Biochemist: The target is a bacterial TetR family transcriptional regulator: MGRWEPGADSRLREAAMELFLDRGFEQTMVADIAERAGVTARTFFRHFTDKREVLFDGSPDLLERSLAALESAPATTSVLDAVALALDAVAGLIGGDREYSKQRQAVIMANPELQERELIKLAHMSGALAAGLRRRGAEASEAELAAEAGLAVYRVAYAQWVDAAEDGDLRDVIRESMARLRSLTAGATPDQPSTAPDSDTVGTGVLQGVERPS

The starting minibinder is: SDPWEFFFALENPELRELMRRTRDLFMGDENTEPDGAKQFYLEMKAIREGVREVHARGGFNAEDQAAYDIFEENFREFEREYKRKKREWEAA

Co-folded model of the target and the binder:
């Protein structure tokens, strides 16, 4: 059995991010990451099945924690409120390092292959949340809609949080995004400021939603 | 958790088994001496031959194909690194 070195996964993630930002994702080899981190390429593959997974290795934990939060909600919790609890759990896991999230977002947005991987991971999370809502007794189409709505809330909030000029609490940004969604569905349309959500939808969502992902 | 769990859900049973062998090979003891590195490379190469044979028979779904593409990319990087190390050992 190969020797486990404390912090090897942290060193590998840090080395990978530095190289991805400096050289580009496509140009960075696993051997380069391993060398920068002071480990072998074989040690890299013990932690990550490929270099892309360095940016997505937290996805199983995110899913597990979000499902646990959703499933532990009181039985009287509405479907959308249960989703909000799942999103709060996600924010608790990733909201502590905004600088890392900014760097990660920059790498992903520069590489269509990584954008595709992120969309696949989000679709998997949406499916799992919908299944969790059905286990709580939600009607199937309502569960699917709430899970998809939750992911839309998350995506908008995350982009706003990453792009913000100053640090903020991701939980607050998510909660504000959810409140805006609830307002949109209330049937009343006062003259409200329309800001980042419309810009995000037009600028990126249209191109990515119509032509990609493949 | 095991980062290789994705490969246990693949539809193609032969590909699943080859990916399990790949994981087991990476999780085994590491011998960094030239003979150990060569043995590891030869075992990876044997697995790759099986992977390519299964792929050539066709019938991969999207997940099987993704796993295949990941394996091939990793093998090419590993082969390149092994050949670089081999040249260094031979020059020493």
């Amino acid at each position: 059995m190969g020797r486990w070195e404390p912090g090897a996964d942290s060193r590998l993630r840090e080395a990978a991010m530095e190289l991805f930002l400096d050289r580009g994702f496509e140009q960075t080899m696993v051997a380069d990451i391993a060398e920068r981190a002071g480990v072998t390429a074989r040690t890299f593959f013990r932690h990550f099945t490929d270099k892309r997974e360095v940016l997505f290795d937290g996805s199983p934990d995110l899913l597990e924690r979000s499902l646990a939060a959703l499933e532990s909600a009181p039985a009287t919790t509405s479907v959308l409120d249960a989703v909000a609890l799942a999103l709060d759990a996600v924010a608790g896991l990733i909201g502590g390092d905004r600088e890392y999230s900014k760097q990660r977002q920059a790498v992903i947005m520069a590489n269509p292959e990584l954008q595709e991987r992120e969309l696949i991971k989000l679709a998997h999370m949406s499916g799992a949340l919908a299944a969790g809502l059905r286990r709580r007794g939600a009607e199937a189409s309502e569960a699917e809609l709430a899970a998809e709505a939750g992911l839309a809330v998350y995506r908008v909030a995350y982009a706003q949080w990453v792009d913000a000029a100053e640090d903020g609490d991701l939980r607050d940004v998510i909660r504000e995004s959810m409140a805006r969604l609830r307002s949109l569905t209330a049937g009343a349309t006062p003259d409200q400021p329309s800001t980042a959500p419309d810009s995000d939808t037009v600028g990126t969502g249209v191109l990515q939603g119509v032509e990609r992902p493949s | 958790s095991d980062p290789w769990e994705f490969f246990f859900a693949l539809e193609n049973p032969e590909l699943r088994e080859l990916m399990r062998r790949t994981r087991d090979l990476f999780m085994g003891d590491e011998n960094t001496e030239p003979d150990g590195a060569k043995q590891f490379y030869l075992e990876m190469k044997a697995i790759r031959e099986g992977v390519r044979e299964v792929h050539a028979r066709g019938g991969f779904n999207a997940e099987d194909q993704a796993a295949y593409d990941i394996f091939e990319e990793n093998f090419r990087e590993f082969e390149r690194e092994y050949k670089r190390k081999k040249r260094e050992w031979e020059a020493a």

All structures and binding outcomes here are computed, not measured.

In the first trial, following Phe26→Met, how does the binder compare with the starting baseline?

Structural biologist: It is predicted to bind comparably, so Phe26 stays. Methionine still touches target Phe45, and its backbone still hydrogen-bonds to target Arg46. Packing against target Arg42 gives way to a backbone hydrogen bond, apparently an even trade.

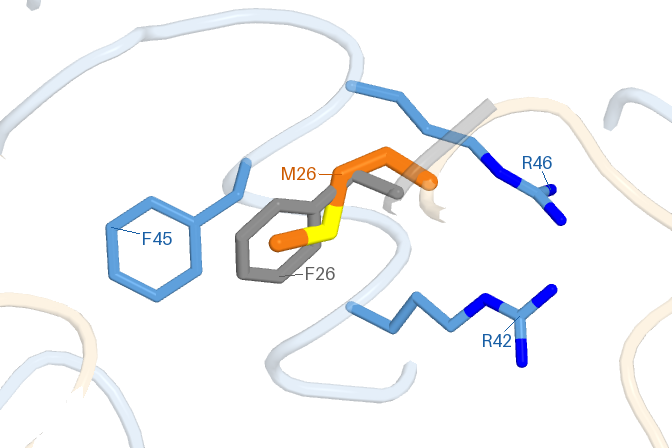
Phe26→Met, with the old side chain gray, the new one orange, and target Arg42, Phe45 and Arg46 blue. Here and below, any dashes link polar atoms that lie close in one sampled model; the description keeps to bonds found in a majority of the models.

Biochemist: With Trp4→Leu, does the binder become less sticky?

Structural biologist: Yes, it is predicted to be less sticky. This loop tryptophan hydrogen-bonds to the backbone of target Phe45 and rests against target Thr49. Leucine only grazes Phe45, probably because it lacks both the broad ring and its NH donor.

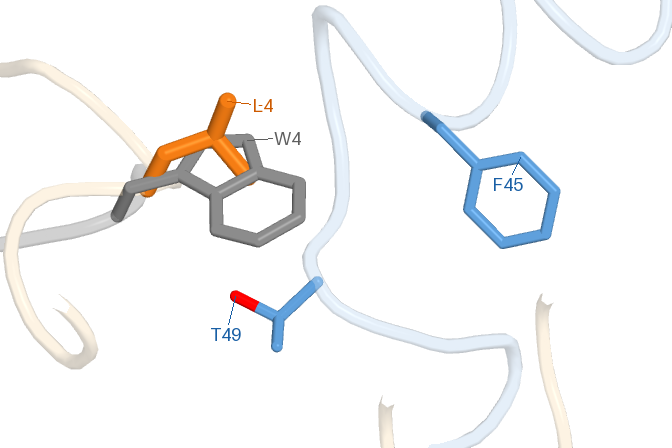
Trp4→Leu beside target Phe45 and Thr49.

Biochemist: Does Glu77→Ser leave binding unchanged?

Structural biologist: No, predicted binding goes up, making this the baseline. In helix 4, glutamate touches target Met29 and Val30 and hydrogen-bonds to the Val30 backbone. Serine nestles against target Val30 and Ala31 and bonds to both backbones, suggesting that a short polar group fits better. Salt bridges also appear from binder Glu73 and Arg80 to target Lys51 and Asp32, respectively.

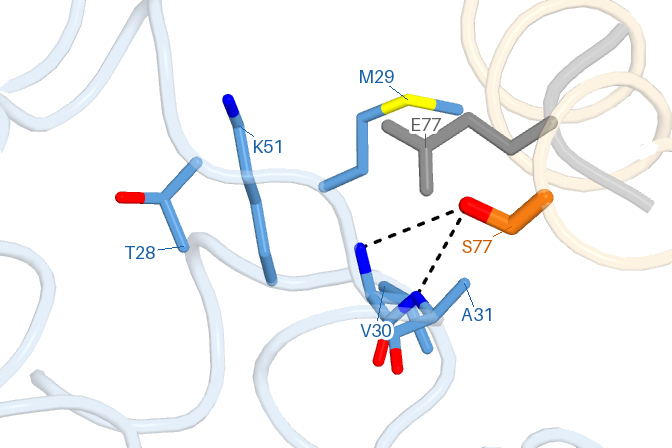
Glu77→Ser near target Met29, Val30 and Ala31.

Biochemist: Does Ser77→Trp reduce the binder's hold?

Structural biologist: Yes, the predicted hold is greatly reduced. Tryptophan reaches target Ala31 and Ala41 but loses serine's hydrogen bonds, and binder Glu73 loses its salt bridges. The bulky ring may keep helix 4 from settling against the target.

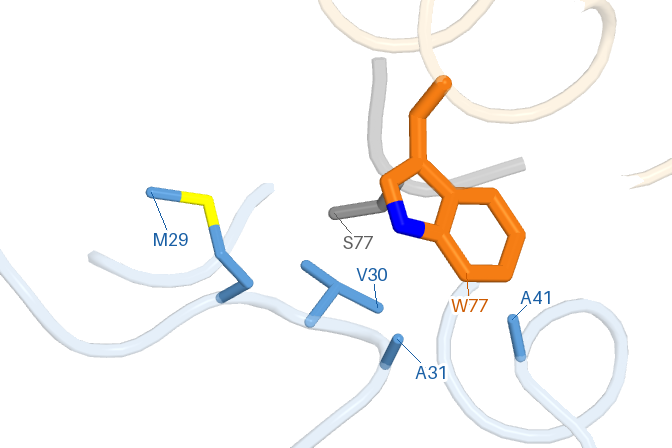
Ser77→Trp with target Val30, Ala31 and Ala41.

Biochemist: Following Phe7→Ser and Arg80→Val together, how does binding compare with the baseline?

Structural biologist: It is predicted to be better, and both substitutions carry forward. Position 7, in helix 1, lets go of target Thr49. In helix 4, Val80 gives up the salt bridge to target Asp32 but lies against the target's nonpolar Met29 and Ala31. Binder Pro3 and Trp4 also gain contact with target Phe48 and Phe45, respectively. Neither substitution can be credited alone.

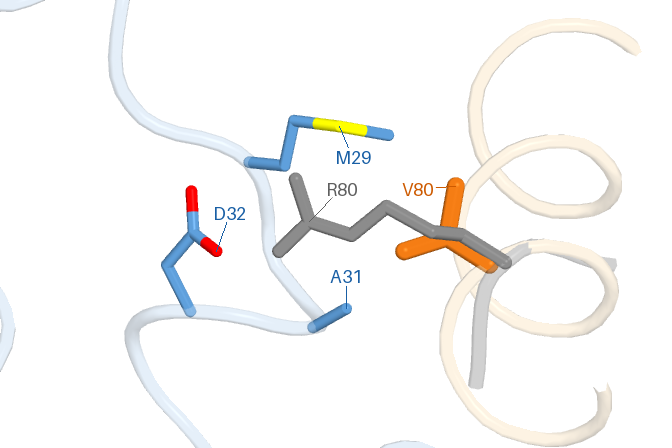
Arg80→Val beside target Met29, Ala31 and Asp32.

Biochemist: With Trp4→Ala and Asn74→Tyr, does the binder become less sticky?

Structural biologist: Yes, far less sticky in the prediction. Ala4 makes no lasting contact, and neighboring binder Pro3 and Phe6 lose their packing. In helix 4, Tyr74 still touches target Phe45 but lacks asparagine's hydrogen bond to the target Thr49 backbone. The earlier leucine result implicates position 4, though both substitutions may contribute.

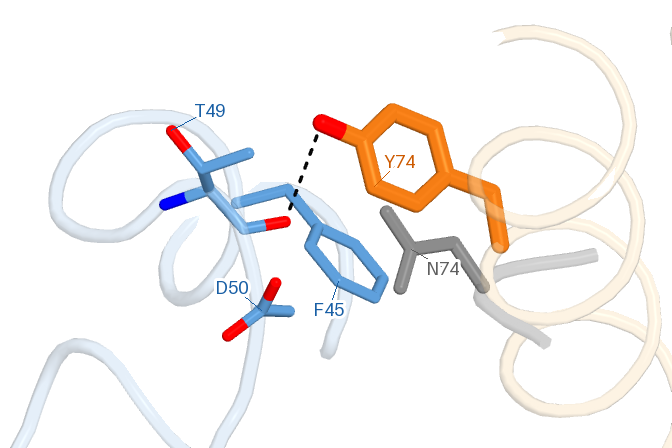
Asn74→Tyr near target Phe45, Thr49 and Asp50.

Biochemist: Do Pro3→Asp and Asn74→Thr leave binding unchanged?

Structural biologist: No, computed binding goes down. The loop proline leans on target His47 and Phe48, whereas charged aspartate only brushes target Thr49. Thr74 keeps contact with target Phe45 but drops the Thr49 hydrogen bond. Binder Trp4 and Ser77 lose hydrogen bonds too, and either substitution could be responsible.

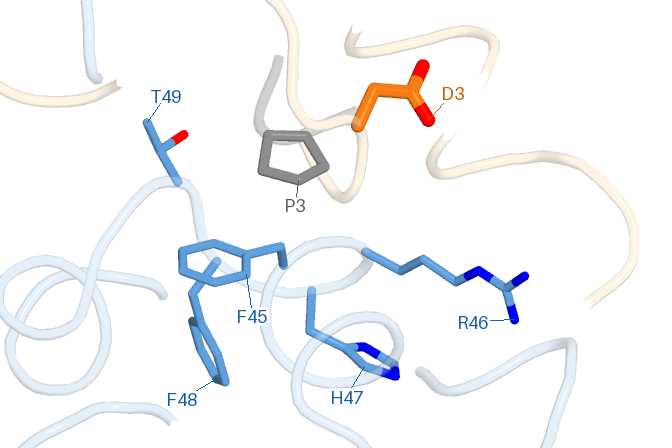
Pro3→Asp with target His47, Phe48 and Thr49.

Biochemist: Does Ser77→Pro loosen the hold on the target?

Structural biologist: Yes, the modelled hold is much weaker. Proline touches only target Val30, and binder Val80 loses its packing. Proline cannot donate a hydrogen bond and may also distort helix 4.

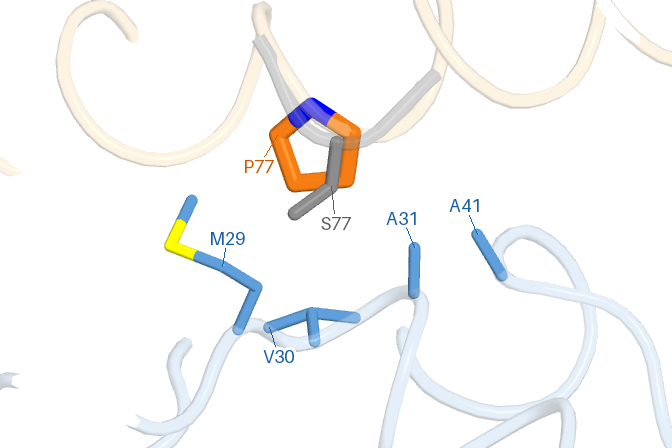
Ser77→Pro beside target Met29, Val30 and Ala31.

Biochemist: How does Ser77→Val compare with the baseline?

Structural biologist: It is expected to bind worse. Valine meets target Val30 and Phe45, but serine's hydrogen bonds vanish, as does binder Val80's packing. Modest size seems insufficient without a group that can bond to the target backbone.

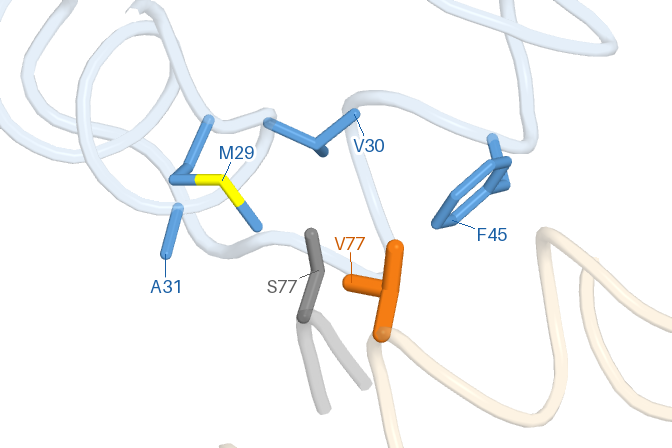
Ser77→Val near target Val30, Ala31 and Phe45.

Biochemist: Is the Glu81→Asn variant less sticky?

Structural biologist: Yes, it is predicted to be far less sticky. From helix 4, glutamate reaches target Thr40 and Ala41 and hydrogen-bonds to the Ala41 backbone. Asparagine, perhaps too short for that, touches target Ala31 instead. Binder Ser77 also loses its grip on target Val30.

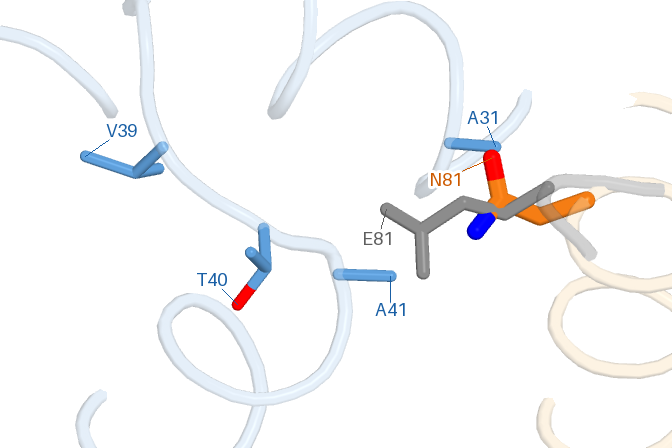
Glu81→Asn with target Ala31, Thr40 and Ala41.

Biochemist: Does Met27→Tyr leave binding unchanged?

Structural biologist: Yes, predicted binding is about the same, so Met27 stays. Either side chain on helix 2 lies against target Arg46. Tyrosine adds a hydrogen bond to that residue's backbone, without evident benefit.

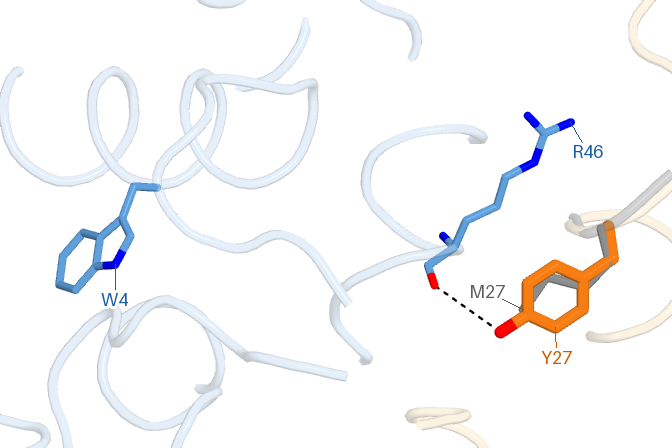
Met27→Tyr beside the target's Trp4 and Arg46.

Biochemist: Do Glu30→Leu and Arg84→Met reduce the hold?

Structural biologist: Yes, the computed hold is reduced. The loop glutamate hydrogen-bonds to target Thr40 and Thr43, while leucine merely rests against target Arg42 and Arg46. In helix 4, Arg84 forms salt bridges with target Asp32 and Glu35, while methionine finds no stable partner. Both substitutions remove polar interactions, and their costs cannot be separated.

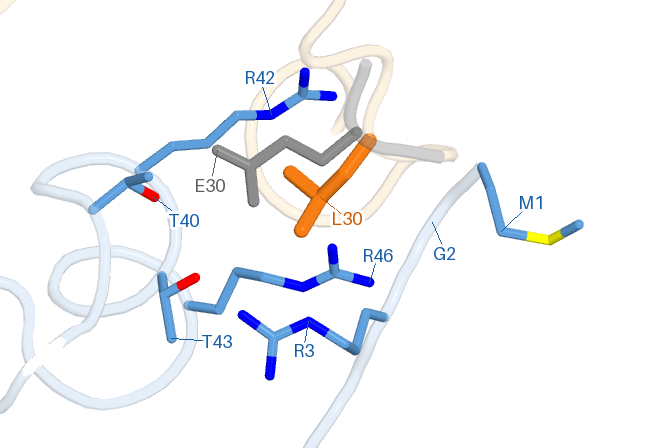
Glu30→Leu near target Thr40, Arg42, Thr43 and Arg46.

Biochemist: Following Phe78→Ile, how does the binder compare with the baseline?

Structural biologist: It is predicted to bind better and becomes the baseline. Phenylalanine in helix 4 touches target Ala41, Arg42 and Phe45. Isoleucine keeps only Phe45, and binder Ser77 loses its hydrogen bond to target Ala31. These contacts don't explain the gain.

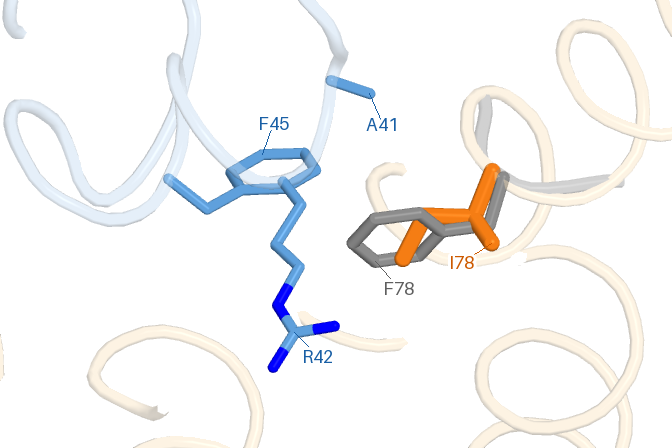
Phe78→Ile with target Ala41, Arg42 and Phe45.

Biochemist: On this baseline, does Ser77→Trp make the binder less sticky?

Structural biologist: Yes, less sticky in the model. Tryptophan now lies against target Met29, Val30 and Phe45, but the Val30 hydrogen bond disappears, along with the salt bridge from binder Glu73 to target Arg52. Added nonpolar surface apparently cannot compensate.

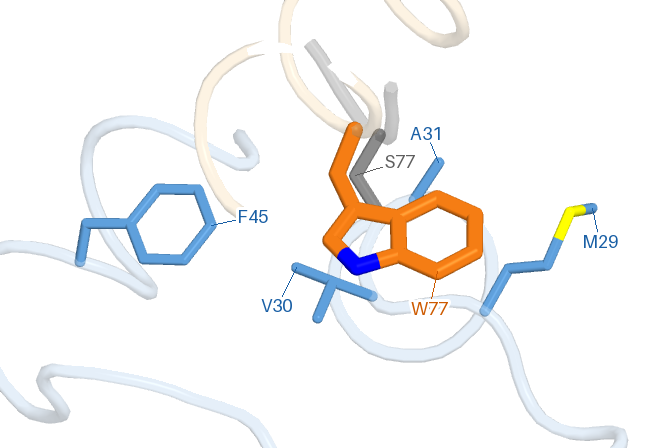
Ser77→Trp beside target Met29, Val30 and Phe45.

Biochemist: Do Leu25→Gln and Phe40→Asp leave binding unchanged?

Structural biologist: No, predicted binding falls sharply. In helix 2, position 25 loses its backbone hydrogen bond to target Arg42. In helix 3, Asp40 keeps phenylalanine's contact with that arginine and adds a salt bridge. But the binder shifts on the target, and binder Pro3 and Trp4 change partners. Losing either hydrophobic side chain might disturb the binder's own packing.

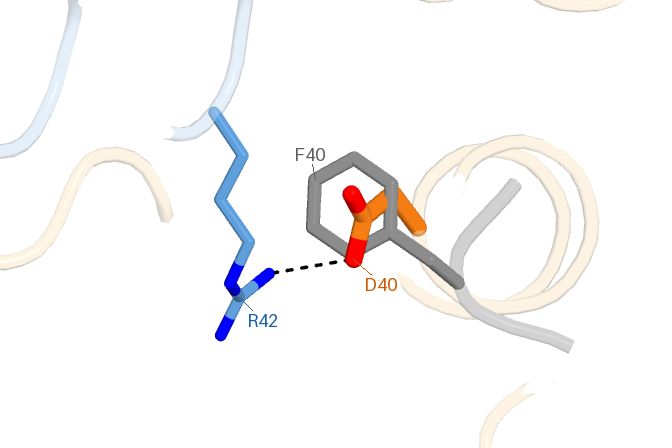
Phe40→Asp near target Arg42.

Biochemist: Does Glu11→Pro weaken the hold?

Structural biologist: No, the predicted hold is essentially unaffected, and Glu11 stays. Neither residue at this loop position consistently touches the target, which probably explains the tolerance.

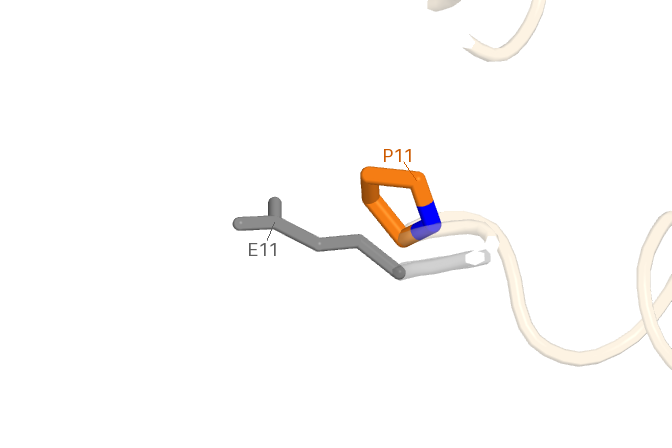
Glu11→Pro, with no target residue close enough to draw.

Biochemist: Which design comes out best overall?

Structural biologist: The one carrying Phe7→Ser, Glu77→Ser, Phe78→Ile and Arg80→Val. It has a confidently modelled interface and is predicted to bind far better than the start: SDPWEFSFALENPELRELMRRTRDLFMGDENTEPDGAKQFYLEMKAIREGVREVHARGGFNAEDQAAYDIFEENFRSIEVEYKRKKREWEAA

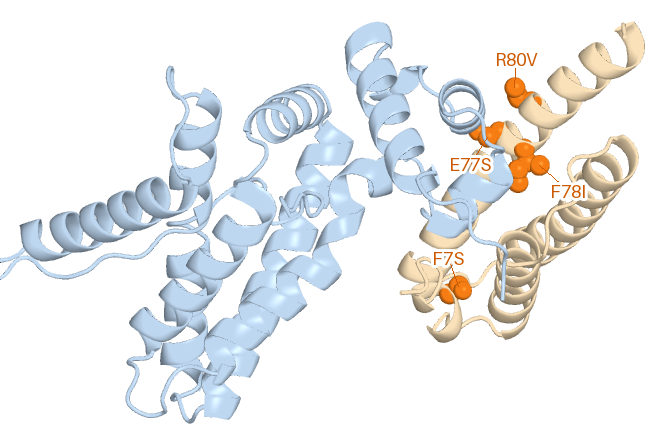
The final complex, with the target pale blue, the binder pale orange and side chains that differ from the start as orange spheres.

Biochemist: What does this target want from a binder?

Structural biologist: The predictions favor side chains that hydrogen-bond to its exposed backbone: binder Trp4 to target Phe45, Asn74 to Thr49, Ser77 to Val30 and Glu81 to Ala41. Binder position 77 does best small and polar, position 81 with glutamate's reach, and position 4 with tryptophan's ring.

They also favor compact nonpolar packing, with binder Ile78 against target Phe45. Paired substitutions give less direct support to binder Val80 against target Met29 and Ala31, binder Pro3 against target His47 and Phe48, binder Glu30 by the target's threonines, and binder Arg84 by its acidic Asp32 and Glu35.

In the binder, the predictions argue against tryptophan, valine or proline at 77, shortening Trp4 or Glu81, and making Leu25 and Phe40 polar together, even when that adds a salt bridge.